The target was the putative Se/S carrier protein-like domain-containing protein from Eubacteriales.

Target sequence: MQDREYIATFNSTHHALTFERAAKNCNLKIIIMPVPRSIKASCGLAIKFSEDALDDIKSLINEKNLNYSGLYKIEDSNGKKDYIKMLQI

Starting minibinder sequence: NNLSPAEEREIEAREFKAGFAELLVLLREVLQEEARAGIITPAQVEQRVEARFQWFKRIFENYFGRPFNQ

Modelled complex:
Amino acid sequence: MQDREYIATFNSTHHALTFERAAKNCNLKIIIMPVPRSIKASCGLAIKFSEDALDDIKSLINEKNLNYSGLYKIEDSNGKKDYIKMLQI
Amino acid sequence: NNLSPAEEREIEAREFKAGFAELLVLLREVLQEEARAGIITPAQVEQRVEARFQWFKRIFENYFGRPFNQ
Repeated sequence: MQDREYIATFNSTHHALTFERAAKNCNLKIIIMPVPRSIKASCGLAIKFSEDALDDIKSLINEKNLNYSGLYKIEDSNGKKDYIKMLQI
Repeated sequence: NNLSPAEEREIEAREFKAGFAELLVLLREVLQEEARAGIITPAQVEQRVEARFQWFKRIFENYFGRPFNQ
């Protein structure tokens, strides 16, 4: 089974905090990390989560109207990471 | 810009610290409102902010492989 990871980026630290608190309140497994160098974001914090949480994260974003600047899929090939921006549905 | 890997890592570390410092300020403000509303105590505000800071230091040190103060 593919253990794919995703990250969310933000335009402000307030949006990152709000997003983090909402996810933690729903017991979703997330972790704060540095924004990757290849991604341009106004806030230096990103939130990483696994495939297992993706659908719940999407539902939470819509239910709580959470703000984020981008959502990226992480592709890891031979130790090289690529960040593929996902189109919001 | 053609930055070396070490220079890029230092920029990442600096931006991560700055972002988290701001996050802690905002978190304290949120928790202080909850304390004023009687949801938590003033002591719990400080306990939760400190716990969050210690968790961040561990994340930083694991991610960058160096002490938080360096």

All structures and outcomes described here were computed, not measured.

## Design 1: E22Q

E22, on the binder's first helix, lay against target T13 and hydrogen-bonded to it. Our calculations indicated that E22Q was about neutral toward complex formation, and the starting design remained the parent. Glutamine kept the packing but lost the hydrogen bond, suggesting that neither that bond nor the charge mattered much.

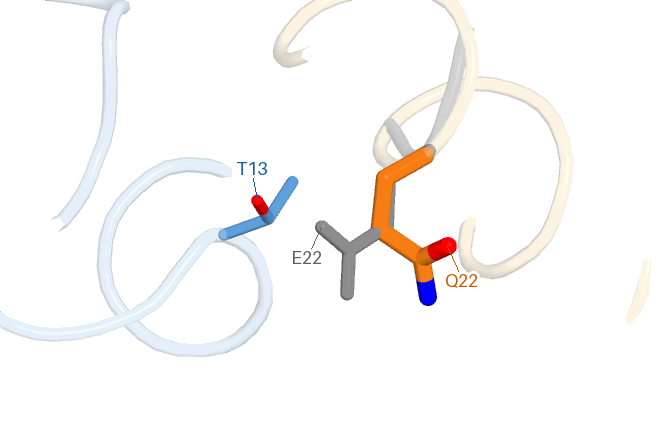
E22Q beside target T13, with the old side chain gray, the new one orange and the target residue blue. Only one of the repeated predictions is pictured each time, with dashes for its possible hydrogen bonds; the text follows the consensus of the predictions, so the two can differ.

## Design 2: F16M

F16, on the binder's first helix, sat against target I32, M33, P34 and L45. With F16M, predicted binding became weaker. Methionine held only M33 and P34, and binder F64 lost its contact with P34. A flexible chain probably covered this hydrophobic patch less well than a broad ring.

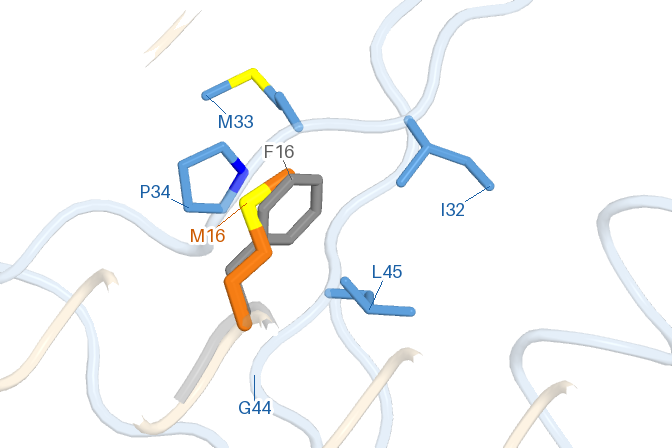
F16M with target I32, M33, P34, G44 and L45.

## Design 3: L31D

Binder L31, in helix 1, only grazed target R21. With L31D, predicted affinity fell sharply, and the binder could not be placed reliably on the target. So slight a contact does not explain the loss; aspartate, a poor helix former, may have unsettled the binder itself.

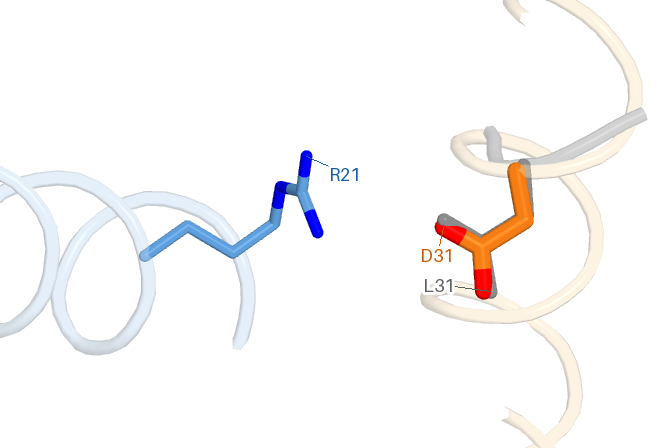
L31D laid onto the parent's pose, near target R21.

## Design 4: L27F

Binder L27, in helix 1, rested on L17 in a target helix. L27F was expected to weaken the complex. The ring only brushed target L17 and R21, so leucine's shape apparently suited this spot better than extra hydrophobic bulk.

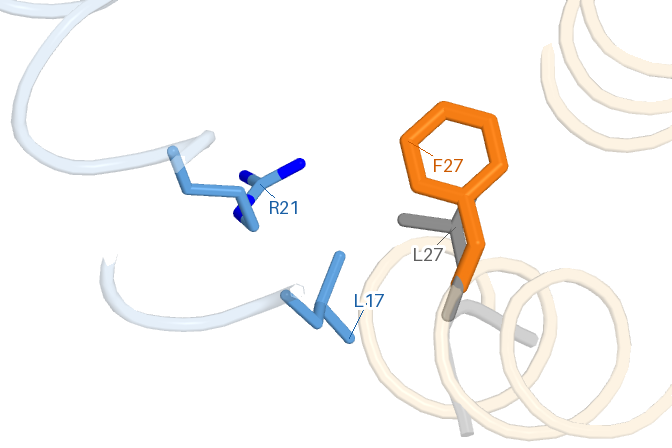
L27F with target L17 and R21.

## Design 5: E15H

E15, on the binder's first helix, made glancing contact with G44 in a target loop. The E15H variant was predicted to bind far worse, and gave no dependable bound structure. Losing the charge or adding a ring near the loop could have been responsible, but the contacts left the cause open.

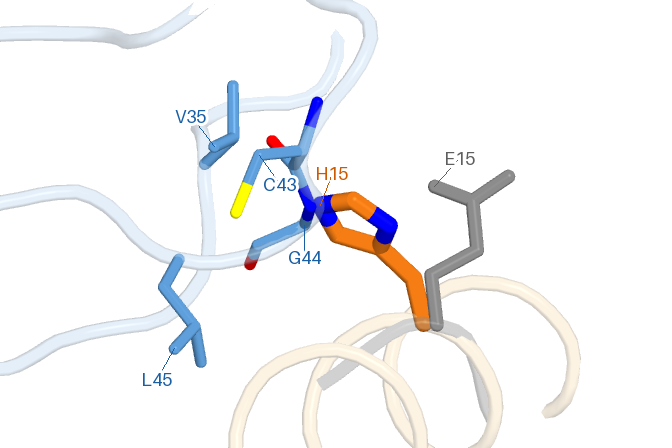
E15H overlaid on the parent's pose, with target V35, C43, G44 and L45.

## Design 6: W55E

W55, on the binder's second helix, had no persistent contact with the target. Our calculations indicated that W55E strongly favored complex formation, and this design became the parent. The glutamate had no lasting target contact either, leaving the gain unexplained. Perhaps replacing a bulky ring with a polar side chain let the binder's helices settle more favorably.

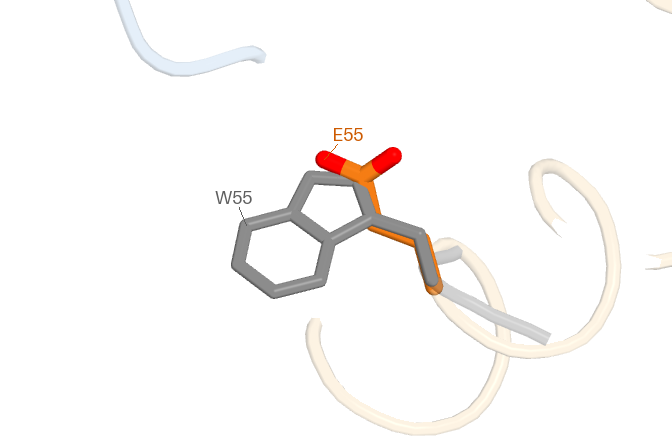
W55E, with no target residue close enough to be drawn.

## Design 7: F16K

The F16K swap put lysine in place of the binder ring that covered the target patch around M33, P34 and L45. Modelled binding became much weaker, with no trustworthy placement of the binder. The likely cost was burying a charge against nonpolar side chains, on top of losing the ring.

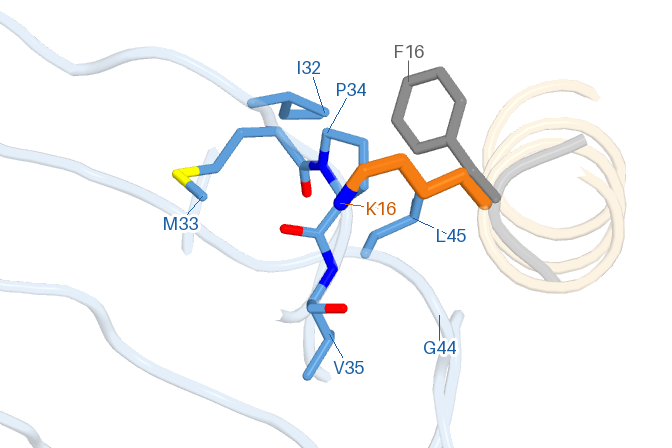
F16K laid onto the parent's pose, with target I32, M33, P34, V35, G44 and L45.

## Design 8: E34H

Binder E34, in helix 1, formed a salt bridge with target R21. With E34H, computed affinity slipped. Histidine hardly reached the arginine and, being mostly uncharged, presumably could not replace the carboxylate's attraction.

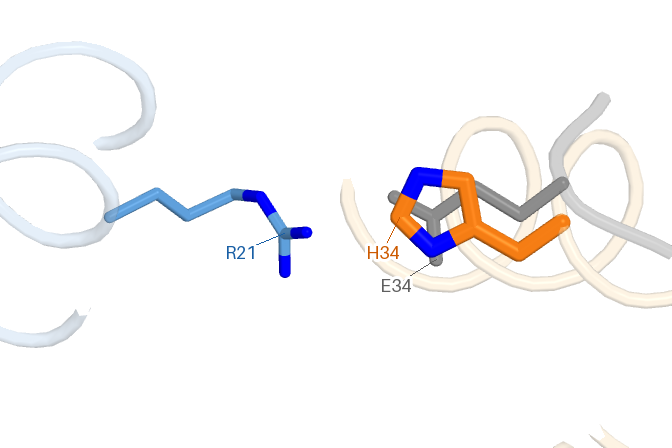
E34H beside target R21.

## Design 9: R52K

Binder R52, in helix 2, formed a salt bridge with target E20 but also lay near the positive charge of target K24. R52K was expected to strengthen the complex, and it joined W55E in the parent.

Lysine kept both relationships, and the differences appeared around it. Binder E55 gained a salt bridge to target K24, though it also approached the like-charged E20. Binder I59 picked up target I31, while binder F16 let go of target I32. The smaller charged group may have allowed helix 2 to seat better.

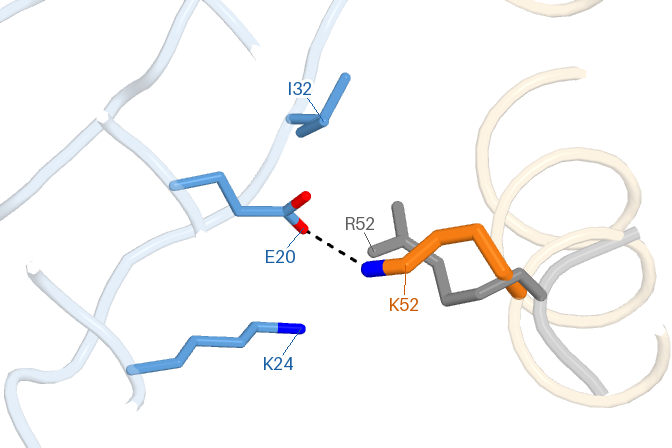
R52K with target E20, K24 and I32.

## Design 10: I11D

I11, on the binder's first helix, leaned on R37 in a target loop. The I11D variant was predicted to bind worse, even though both D11 and binder E15 formed new salt bridges with R37. Exposed ion pairs often yield little, and these probably did not repay the loss of nonpolar packing against the arginine.

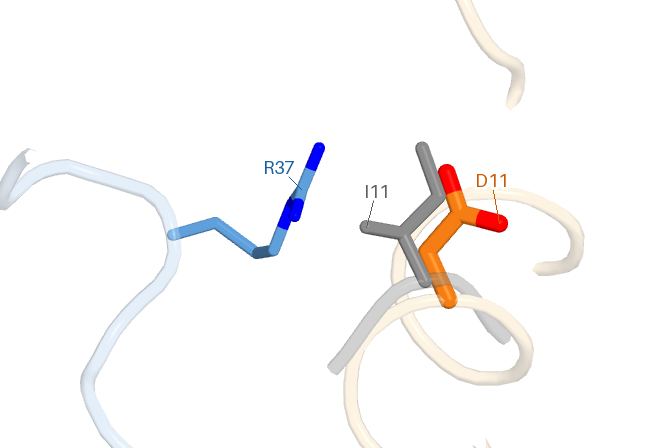
I11D beside target R37.

## Design 11: F16L

In this parent, binder F16 contacted target M33, P34 and L45. Our calculations indicated that F16L disfavored complex formation. Leucine retained only P34, which binder F64 no longer touched, although binder F20 gained packing against L45. As with methionine, hydrophobicity without the ring's breadth seemed insufficient.

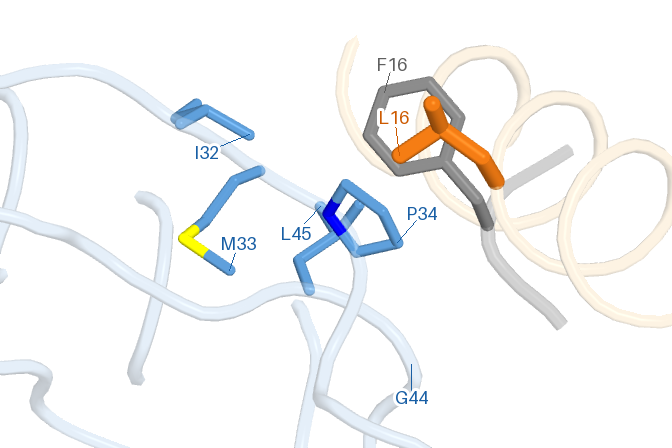
F16L with target I32, M33, P34, G44 and L45.

## Design 12: F20R

Binder F20, in helix 1, just skimmed target L45. Once F20R was introduced, predicted binding became far weaker, and no convincing complex emerged. A long, charged side chain was probably hard to accommodate at the edge of the hydrophobic patch.

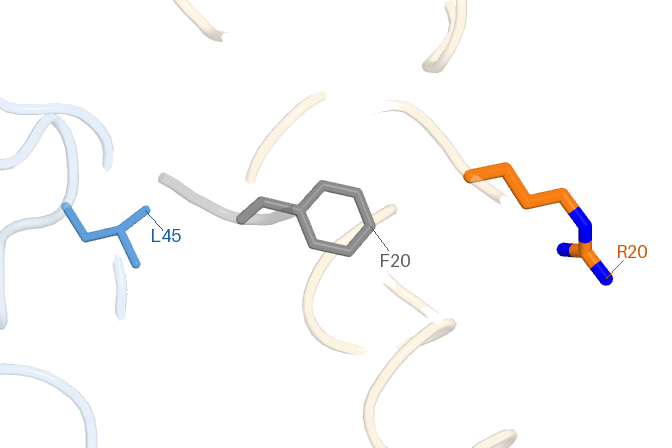
F20R superposed on the parent's pose, near target L45.

## Design 13: F20A

The F20A swap replaced the same binder ring, with its light touch on target L45, by a methyl group. Predicted affinity climbed, and F20A was carried forward with W55E and R52K.

Alanine likewise only grazed L45, but binder F56 now packed against that leucine, while binder I59 lost target I31. Removing bulk may have made room for helix 2 to reach L45, something arginine would not have offered.

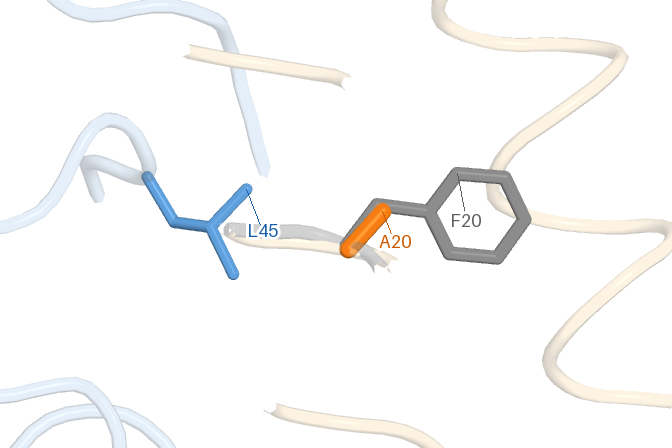
F20A beside target L45.

## Design 14: L23R

Binder L23, in helix 1, nestled among target T13, L17 and L45. L23R was expected to weaken the complex severely. No reliable binding arrangement was found, plausibly because this largely nonpolar site could not bury a positive charge.

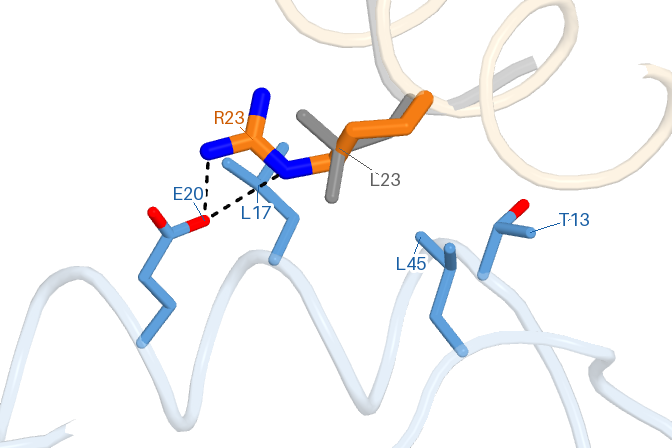
L23R laid onto the parent's pose, with target T13, L17, E20 and L45.

## Design 15: E22Q

Binder E22 still packed against target T13 and hydrogen-bonded to it. On this parent, the E22Q variant was predicted to bind about the same, and it was not kept. This time glutamine preserved both contacts, again suggesting that the charge was dispensable.

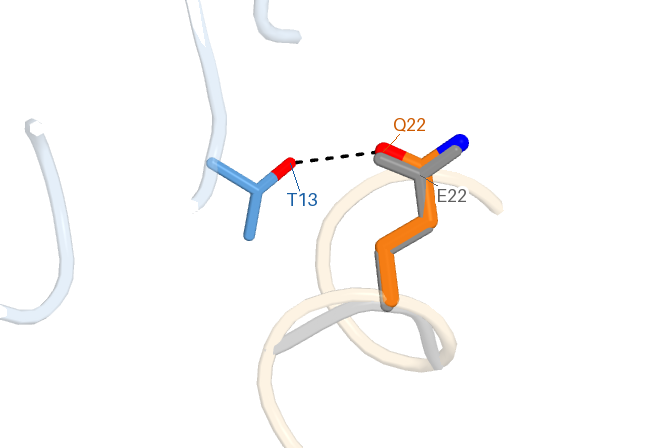
E22Q beside target T13.

## Design 16: I59V

Binder I59, in helix 2, now rested on I32 in a target strand. Our calculations indicated that I59V was roughly neutral toward complex formation, so isoleucine stayed. Valine touched target I31 instead, apparently trading one small hydrophobic contact for another.

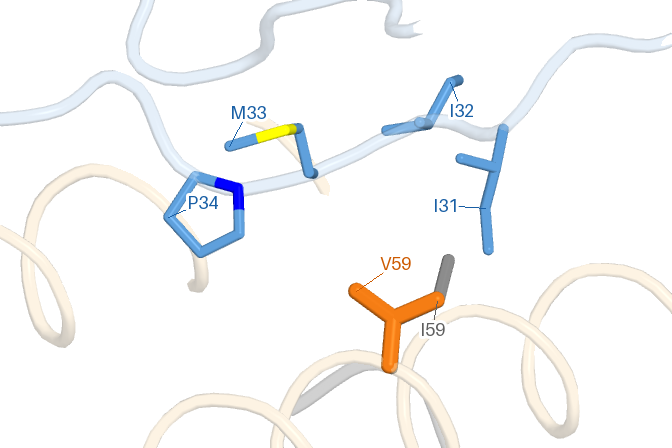
I59V with target I31, I32, M33 and P34.

## Design 17: L23Y

The L23Y swap replaced the binder leucine lying against target T13, L17 and L45. Modelled binding became neither appreciably tighter nor weaker, and the parent stood. Tyrosine kept all three contacts and added a hydrogen bond to target E20, while binder L27 shifted from target L17 to R21. The site seemed to accept a large uncharged residue, with that shift perhaps offsetting the new bond.

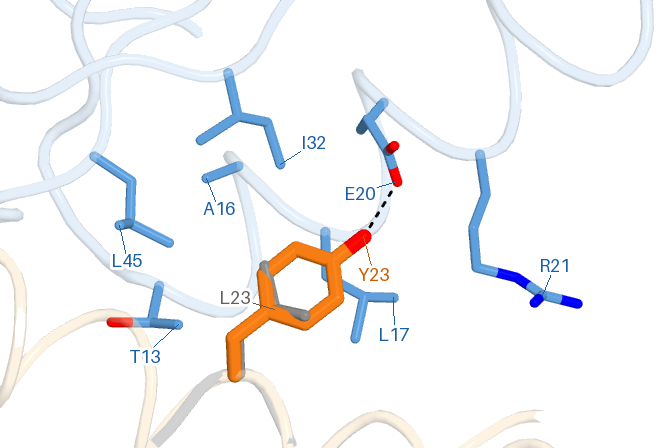
L23Y with target T13, A16, L17, E20, R21, I32 and L45.

## What the predictions favored

The best design overall was design 13, which carried W55E, R52K and F20A and was predicted to bind far better than the start, with a confidently modelled interface.

Final sequence: NNLSPAEEREIEAREFKAGAAELLVLLREVLQEEARAGIITPAQVEQRVEAKFQEFKRIFENYFGRPFNQ

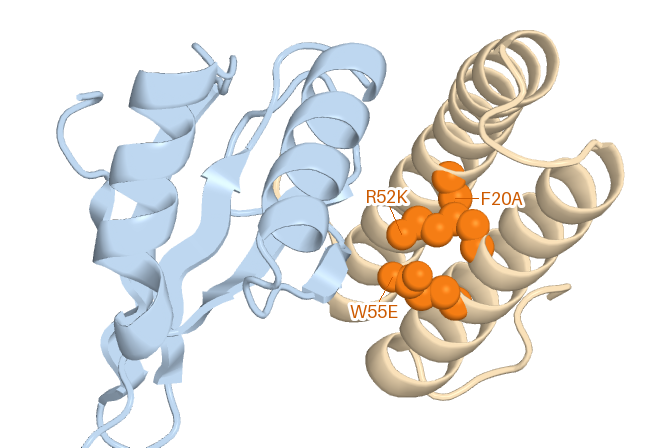
The whole final complex, with the target pale blue, the binder pale orange and the side chains that differ from the start as orange spheres.

The predictions favored a hydrophobic center. Binder position 16 did best with phenylalanine over target M33, P34 and L45, with binder Y63 and F64 also on P34. Position 23 took leucine or tyrosine against target T13, L17 and L45, and position 27 preferred leucine to phenylalanine. A small residue suited position 20, while position 59 accepted isoleucine or valine.

Around that center, they favored binder E34 opposite target R21, binder K52 opposite target E20, and nonpolar packing from binder I11 on target R37. Glutamate far outranked tryptophan at binder position 55, even before it paired with target K24, and either glutamate or glutamine served at position 22.

The swaps they most disfavored were positive charges at binder positions 16, 20 and 23, aspartate at 31 and histidine at 15, even though the residues replaced at 15, 20 and 31 had scarcely touched the target.